Designing an antibody Fv against an acidic loop of a snake Sushi domain protein

How do you grip a loop that mixes negative charge with grease? On this Sushi domain-containing protein from Colubroidea, aspartate and glutamate sit right beside isoleucine, valine and proline. A binder has to cover the nonpolar side chains without stripping water from the carboxylates and leaving them unpartnered.

The target sequence: MDFPLCISVRGKNCSGPPRTENGDITTLSEKLYRSGSSVEFRCQTYYAMEGQNRSFCDNGTWTKVPICLDPCVISRTELESQKIDVKDEIDVPENIFIQRGHSIELTCKTGYVLEAYSSQSAFVIQCDGTPSVIPKCKGDFKRLIL

The starting Fv: VH: DVQLQESGPSLVKPSQTLSLTCSVTGDSVNNKFWSWIRKFPGNRLEYMGYVNLFGNIVYNPSLKSRISITRDTSKNQYYLDLNSVTTEDTATYYCANPVRGYWGQGTLVTVSA VL: DIVLTQSPATLSVTPGNSVSLSCRASQSIEDKLHWYQQKSHESPRLLIKYATTLESGIPSRFSGSGSGTDFTLSINSVETEDFGMYFCQQLYTERLTFGGGTKLEIK

Backbone model:
Amino acid sequence: MDFPLCISVRGKNCSGPPRTENGDITTLSEKLYRSGSSVEFRCQTYYAMEGQNRSFCDNGTWTKVPICLDPCVISRTELESQKIDVKDEIDVPENIFIQRGHSIELTCKTGYVLEAYSSQSAFVIQCDGTPSVIPKCKGDFKRLIL
Amino acid sequence: DVQLQESGPSLVKPSQTLSLTCSVTGDSVNNKFWSWIRKFPGNRLEYMGYVNLFGNIVYNPSLKSRISITRDTSKNQYYLDLNSVTTEDTATYYCANPVRGYWGQGTLVTVSA
Amino acid sequence: DIVLTQSPATLSVTPGNSVSLSCRASQSIEDKLHWYQQKSHESPRLLIKYATTLESGIPSRFSGSGSGTDFTLSINSVETEDFGMYFCQQLYTERLTFGGGTKLEIK
């Protein structure tokens, strides 16, 4: 729910739309905007928006624009080298993008378990703005005794 | 709990477009892959296509340019459009994630004049 | 596409006896095979994941074995509720396919 500041509808026009990295306005750009008008922003795919999605022209000055936060990126090639799959998914791309605040479910390949927790093979990676640590998988010789 | 529910017409005339909706509850339509699968009279199952959590779309080549699968994150739904249907498209249509074992109840669509 | 060939097409069995259903893949699919049951007027029900893993809530009389190209679904002491269609499904490639099915029917 938005609580915009008091916006002057009688005031100087704003020139050009404001900008934000990794995002853009949702409508065609104009040269001038009347005081009291607004533009709506959208971040690029996988970029999480922080802040208000609208900026208002207030007497020649745009209100604060949103920030588009970087996604986390995981290489499928690196997962393969560590004996890790994306759990119960197919057609996994080389670059796996995870939006900030979201997570991805991973699993050790069949016959492997987590090195730190030898009874487990599945785990979740959270994208929270810190570097993700991918745990290691090791062979599970106990499955051979069936 | 993940639940899938098909909706759409049960009768479609030849040459028209069959349009079905799958409503997803208990998970987001962009967090898993979601497919359309149909069962013909005679119990043959056919994968029609899917969209995965990464936005990749794969169609069965036998359906080629007739099929379209789309999704709407705000409604948590995904859709099937099958163009230019014939009586050979009469089947029970399921929305499903068969890798995880999620299936709708199925909807019988009959194509007849 | 990867072809899954199920045999036999129909299997007649007296309740209490045990059966095995076969699924053969046209190329190696590692363990990327699921087994489904479908009774009349019901949606498919996942029984076995990744060739050998019993799905939660499925009776222990069901088991799966195999890897590569040859896979088997076994039902120990068939019950009357087990009659219906059984399908294998591969998830090795993005072009998912089903087998033609085996009908399990009362003898």

All structures and outcomes here come from computational prediction and evaluation of the interface, not from measurement. Numbering runs sequentially along each chain. Residues marked VH or VL belong to the antibody, and unmarked ones to the target. Each design is compared with the template, meaning the best design so far.

At the start, CDR-H2 lies along the loop from Glu89 to Pro93, while CDR-H3 and VL Tyr50 meet Asp88.

The first design, VH Arg100→Ile, is a poorer predicted binder. In the template, this CDR-H3 arginine hydrogen bonds to the Lys87 backbone, rests against Asp88 and forms a salt bridge with Glu105 on a neighboring strand. Isoleucine can supply neither the hydrogen bond nor the charge, which probably explains the loss, although the variant cannot be placed reliably enough to read its contacts. The template stays.

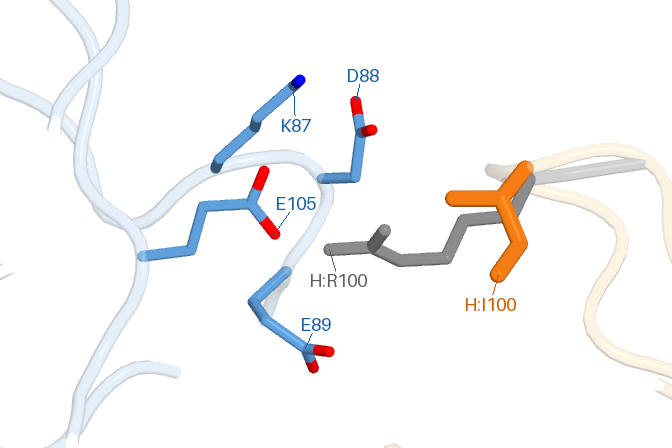
VH Arg100→Ile, laid onto the template's pose near Lys87, Asp88, Glu89 and Glu105, with the old side chain gray, the new one orange and target residues blue. Each close-up shows one of several predicted models, with close polar atoms joined by dashes; the text goes by what most predictions agree on, which may be fewer bonds.

VH Leu53→Arg + VH Asn56→Lys + VL Glu94→Gly gives a predicted gain. In CDR-H2, VH Arg53 keeps the leucine's contact with Glu89 and reaches further, to Ile104 and a hydrogen bond with the Ser103 backbone. VH Lys56 lies against Asp91, giving up the asparagine's hydrogen bond to that residue's backbone. In CDR-L3, glycine removes a glutamate that sat against Asp91, and VH Tyr50 gains a hydrogen bond to that aspartate. All three mutations make the antibody more positive opposite an acidic loop, a plausible reason for the gain, but their shares cannot be separated. This becomes the template.

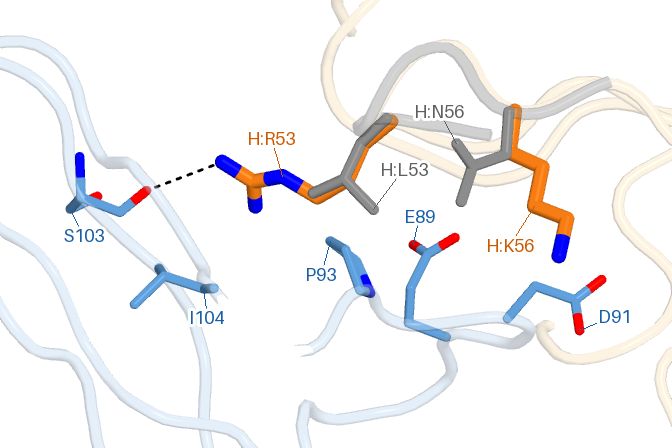
VH Leu53→Arg + VH Asn56→Lys, shown with Glu89, Asp91, Pro93, Ser103 and Ile104.

VH Arg100→Lys + VL Tyr50→Trp + VL Gly94→Asp is predicted to diminish binding. In the current template, VH Arg100 bridges Asp88 and Glu105, and VL Tyr50 in CDR-L2 hydrogen bonds to Asp88. Lysine keeps the charge but lacks arginine's broad guanidinium group, tryptophan lacks the hydroxyl, and aspartate returns an acid to the vicinity of Asp91. Any of these could hurt, and the modelled complex is too uncertain to say which. None is kept.

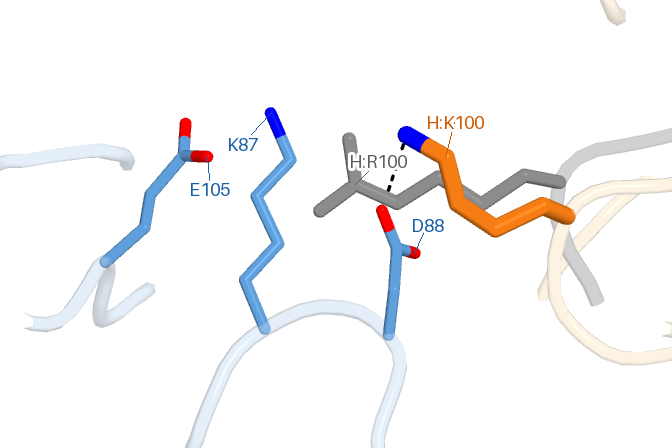
VH Arg100→Lys, shown with Lys87, Asp88 and Glu105.

A large predicted loss follows from VH Arg100→Asp + VL Gly94→Pro. Aspartate puts a negative charge where arginine paired with Asp88 and Glu105, so repulsion is a likely cause. Proline may also strain CDR-L3, where the glycine only grazed Ile90 and Asp91. No dependable pose emerges, and both mutations are dropped.

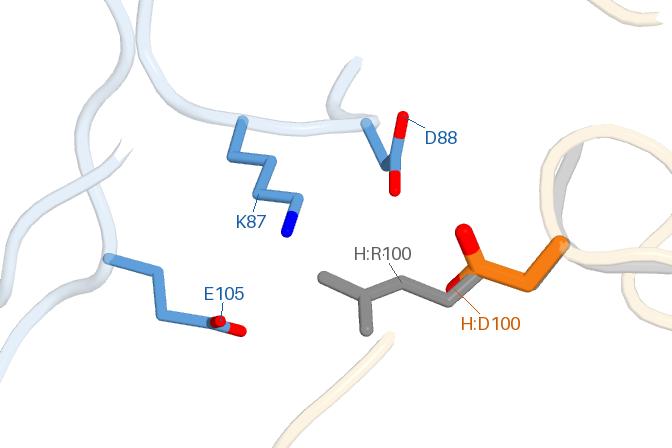
VH Arg100→Asp, laid onto the template's pose beside Lys87, Asp88 and Glu105.

VH Asn30→Leu leaves predicted binding about the same. The CDR-H1 asparagine has no consistent contact with the target, whereas leucine settles against Tyr46, in a separate loop, and the VH Arg53 backbone picks up a hydrogen bond to that tyrosine. Leucine suits an aromatic neighbor, but the added contacts bring no clear benefit, and the template is unchanged.

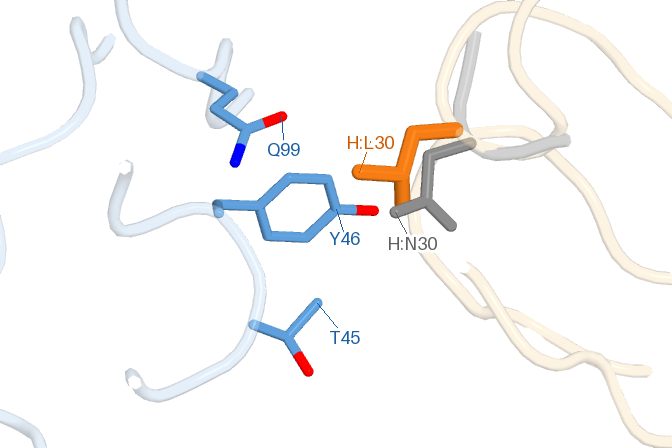
VH Asn30→Leu, with the old binder laid onto the new pose, near Thr45, Tyr46 and Gln99.

With VH Tyr50→Trp, the prediction is again essentially level. The CDR-H2 tyrosine touches Asp91 and hydrogen bonds to it. Tryptophan loses that bond but covers Ile90 as well as Asp91, so extra nonpolar contact may offset the missing polar one. Tyrosine stays.

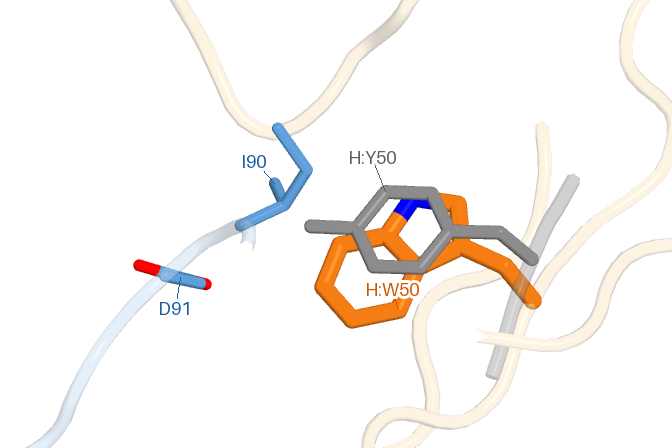
VH Tyr50→Trp, shown with Ile90 and Asp91.

VH Arg100→Asp + VL Tyr50→Glu is a much poorer predicted binder. Both original side chains partner Asp88, one through a salt bridge and the other through a hydrogen bond, and both become carboxylates. The variant has no trustworthy pose, but crowding like charges around Asp88 and Glu105 would be expected to cost a lot. It is discarded.

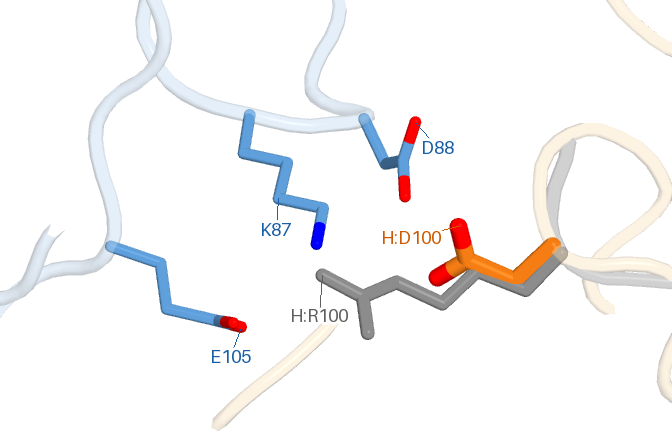
VH Arg100→Asp, overlaid on the template's pose with Lys87, Asp88 and Glu105.

VL Leu96→Tyr produces a predicted loss. The CDR-L3 leucine fits against Ile90, while the bigger tyrosine hardly reaches it, and VH Phe33 loses its own contact with Ile90. The ring seems to disturb the nonpolar seat around that isoleucine instead of filling it. Leucine is retained.

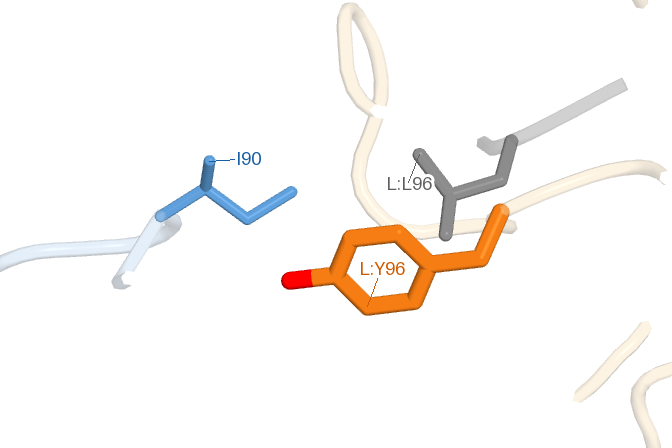
VL Leu96→Tyr, shown with Ile90.

VH Phe54→Gly is predicted to boost binding greatly. The CDR-H2 phenylalanine lies across Glu89, Val92, Pro93 and Ile96, whereas glycine merely brushes Tyr46 and Pro93, so the explanation probably lies with the neighbors. VH Asn30 now meets Tyr46, VH Asn31 hydrogen bonds to the Ser103 backbone, and the VH Arg53 backbone bonds to Tyr46. That arginine now lies along Pro93 and Ile96 and forms a salt bridge with Glu89. Its own bond to Ser103 is lost, as is the bond from VH Asn52 to the Ile90 backbone.

Removing the ring apparently lets CDR-H1 and CDR-H2 settle differently, perhaps helped by glycine's backbone flexibility. A side chain can touch plenty of target and still obstruct a better arrangement. This design is the new template.

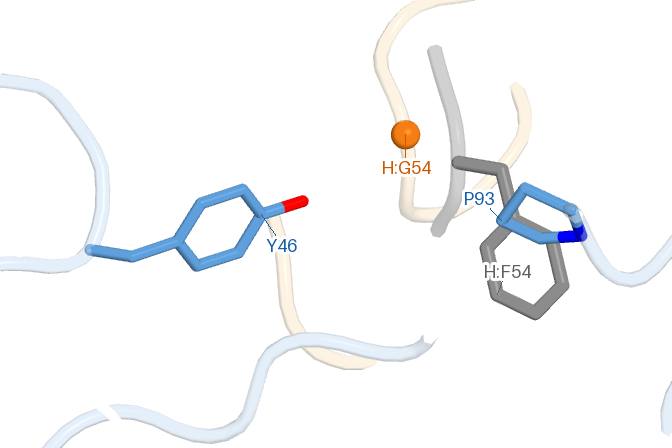
VH Phe54→Gly, with the old binder laid onto the new pose, beside Tyr46 and Pro93.

VH Asn31→Ser + VH Arg53→Leu is a poorer predicted binder. The shorter serine loses the hydrogen bond to the Ser103 backbone and is only loosely near Glu89. Leucine preserves the backbone bond to Tyr46 and touches Val92 and Pro93, but gives up Ile96 and the Glu89 salt bridge. A new bond from the VH Phe33 backbone to Glu89 evidently does not compensate. Either mutation could be responsible, and neither is carried forward.

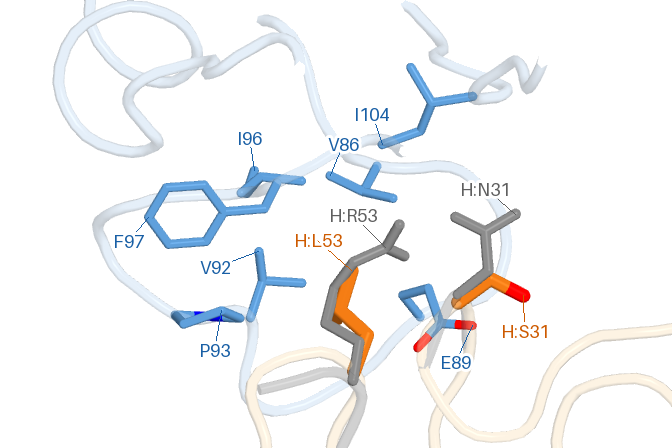
VH Asn31→Ser + VH Arg53→Leu, shown with Glu89, Val92, Pro93, Ile96 and Ile104.

VH Asn30→Ser + VH Arg53→Lys also yields a predicted loss. Serine stays against Tyr46 and adds a backbone hydrogen bond to it, and VH Phe33 gains contact with Glu89. Lysine holds on to Tyr46 and Pro93 but, despite its charge, engages neither Glu89 nor Ile96. The VH Asn31 bond to Ser103 and the VH Arg100 salt bridge to Glu105 disappear too. This suggests that arginine's reach and shape matter at VH position 53, though the serine may contribute. The template stands.

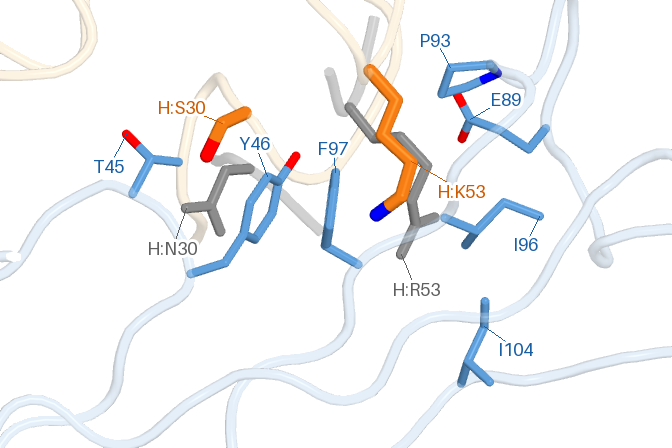
VH Asn30→Ser + VH Arg53→Lys, shown with Thr45, Tyr46, Glu89, Pro93 and Ile96.

VH Asn30→Leu + VH Phe33→Arg is a better predicted binder. Leucine extends the contact with Tyr46 to Thr45, and nearby VH Ser28 gains a hydrogen bond to Gln99. VH Arg33, also in CDR-H1, rests on Ile90 as the phenylalanine did, while VL Leu96 loses touch with that residue. The arginine forms no salt bridge, though its charge may suit the acidic surroundings. Leucine alone made no difference earlier, but that template still had VH Phe54, so the credit cannot be assigned. Both mutations enter the template.

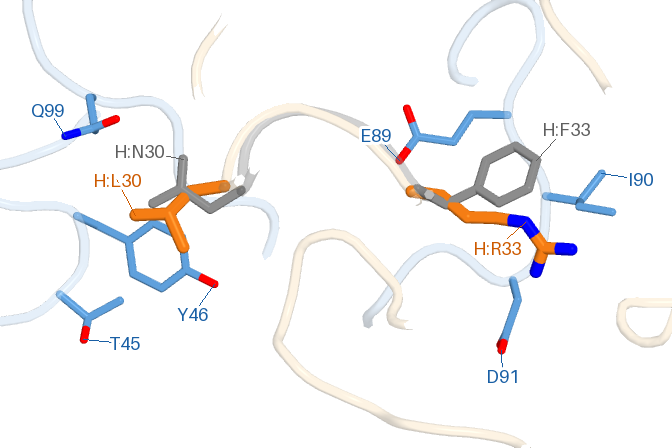
VH Asn30→Leu + VH Phe33→Arg, shown with Thr45, Tyr46, Glu89, Ile90, Asp91 and Gln99.

VH Arg100→Asp on its own is predicted to diminish binding sharply. The arginine still holds the Lys87 backbone, Asp88 and Glu105, and without it the model finds no convincing placement. This time the charge reversal is isolated, so it could by itself account for the earlier large losses that included it. Arginine stays.

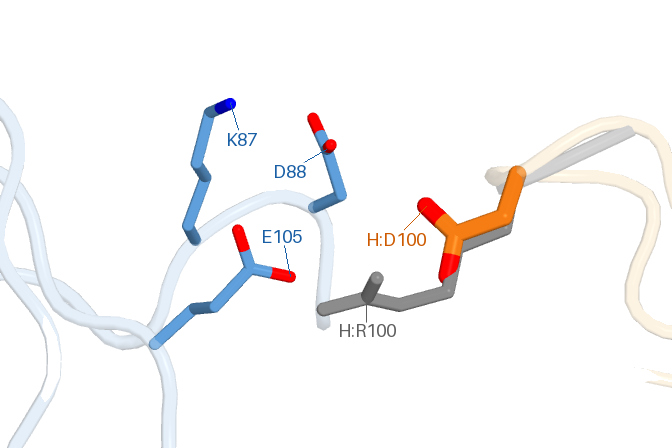
VH Arg100→Asp, set onto the template's pose next to Lys87, Asp88 and Glu105.

VH Arg33→Lys makes no appreciable difference to predicted binding. Lysine only skims Glu89 and Ile90, where arginine leans on Ile90. That close contact therefore seems dispensable, at least while the charge is preserved. The template keeps arginine.

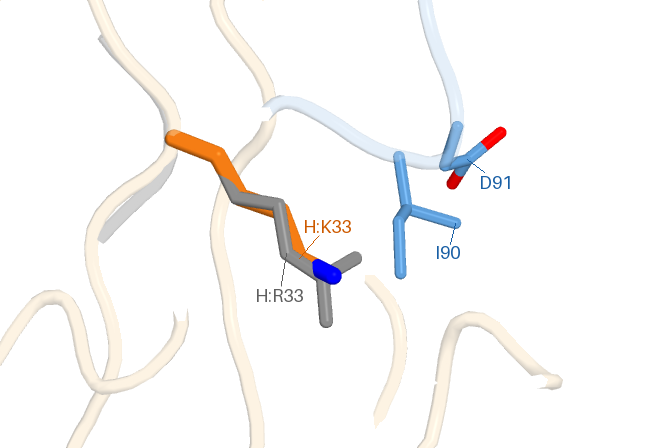
VH Arg33→Lys, shown with Ile90 and Asp91.

The best design overall carries VH Asn30→Leu + VH Phe33→Arg + VH Leu53→Arg + VH Phe54→Gly + VH Asn56→Lys + VL Glu94→Gly. It is a far better predicted binder than the start, and its interface is modelled with confidence.

Its sequence: VH: DVQLQESGPSLVKPSQTLSLTCSVTGDSVLNKRWSWIRKFPGNRLEYMGYVNRGGKIVYNPSLKSRISITRDTSKNQYYLDLNSVTTEDTATYYCANPVRGYWGQGTLVTVSA VL: DIVLTQSPATLSVTPGNSVSLSCRASQSIEDKLHWYQQKSHESPRLLIKYATTLESGIPSRFSGSGSGTDFTLSINSVETEDFGMYFCQQLYTGRLTFGGGTKLEIK

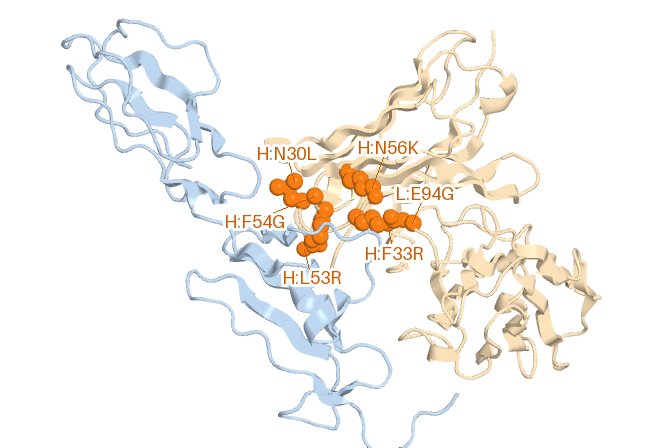
The whole final complex, with the target pale blue, the binder pale orange and side chains that differ from the start as orange spheres.

The predictions favor a binder that meets this target's acids with well-placed positive charge. That means arginine at VH 100 for Asp88 and Glu105, and arginine at VH 53 to pair with Glu89 while covering Pro93 and Ile96. In the final model, VH Lys56 forms a salt bridge with Asp91, and VH Tyr50 and VL Tyr50 hydrogen bond to Asp91 and Asp88, respectively. Glycine is strongly favored over phenylalanine at VH 54. Around the edge, VH Leu30 covers Thr45 and Tyr46, framework VH Arg71 bonds to Tyr46, and VH Asn31 holds the Ser103 backbone. VH 33 accepts arginine or lysine, and VH 50 tolerates tryptophan.

The predictions argue against an acid at VH 100 above all, and also against isoleucine there or tyrosine at VL 96. Lysine should not be assumed to replace arginine at VH 53 or VH 100, since both swaps appear only in poorer predicted binders, albeit alongside other mutations.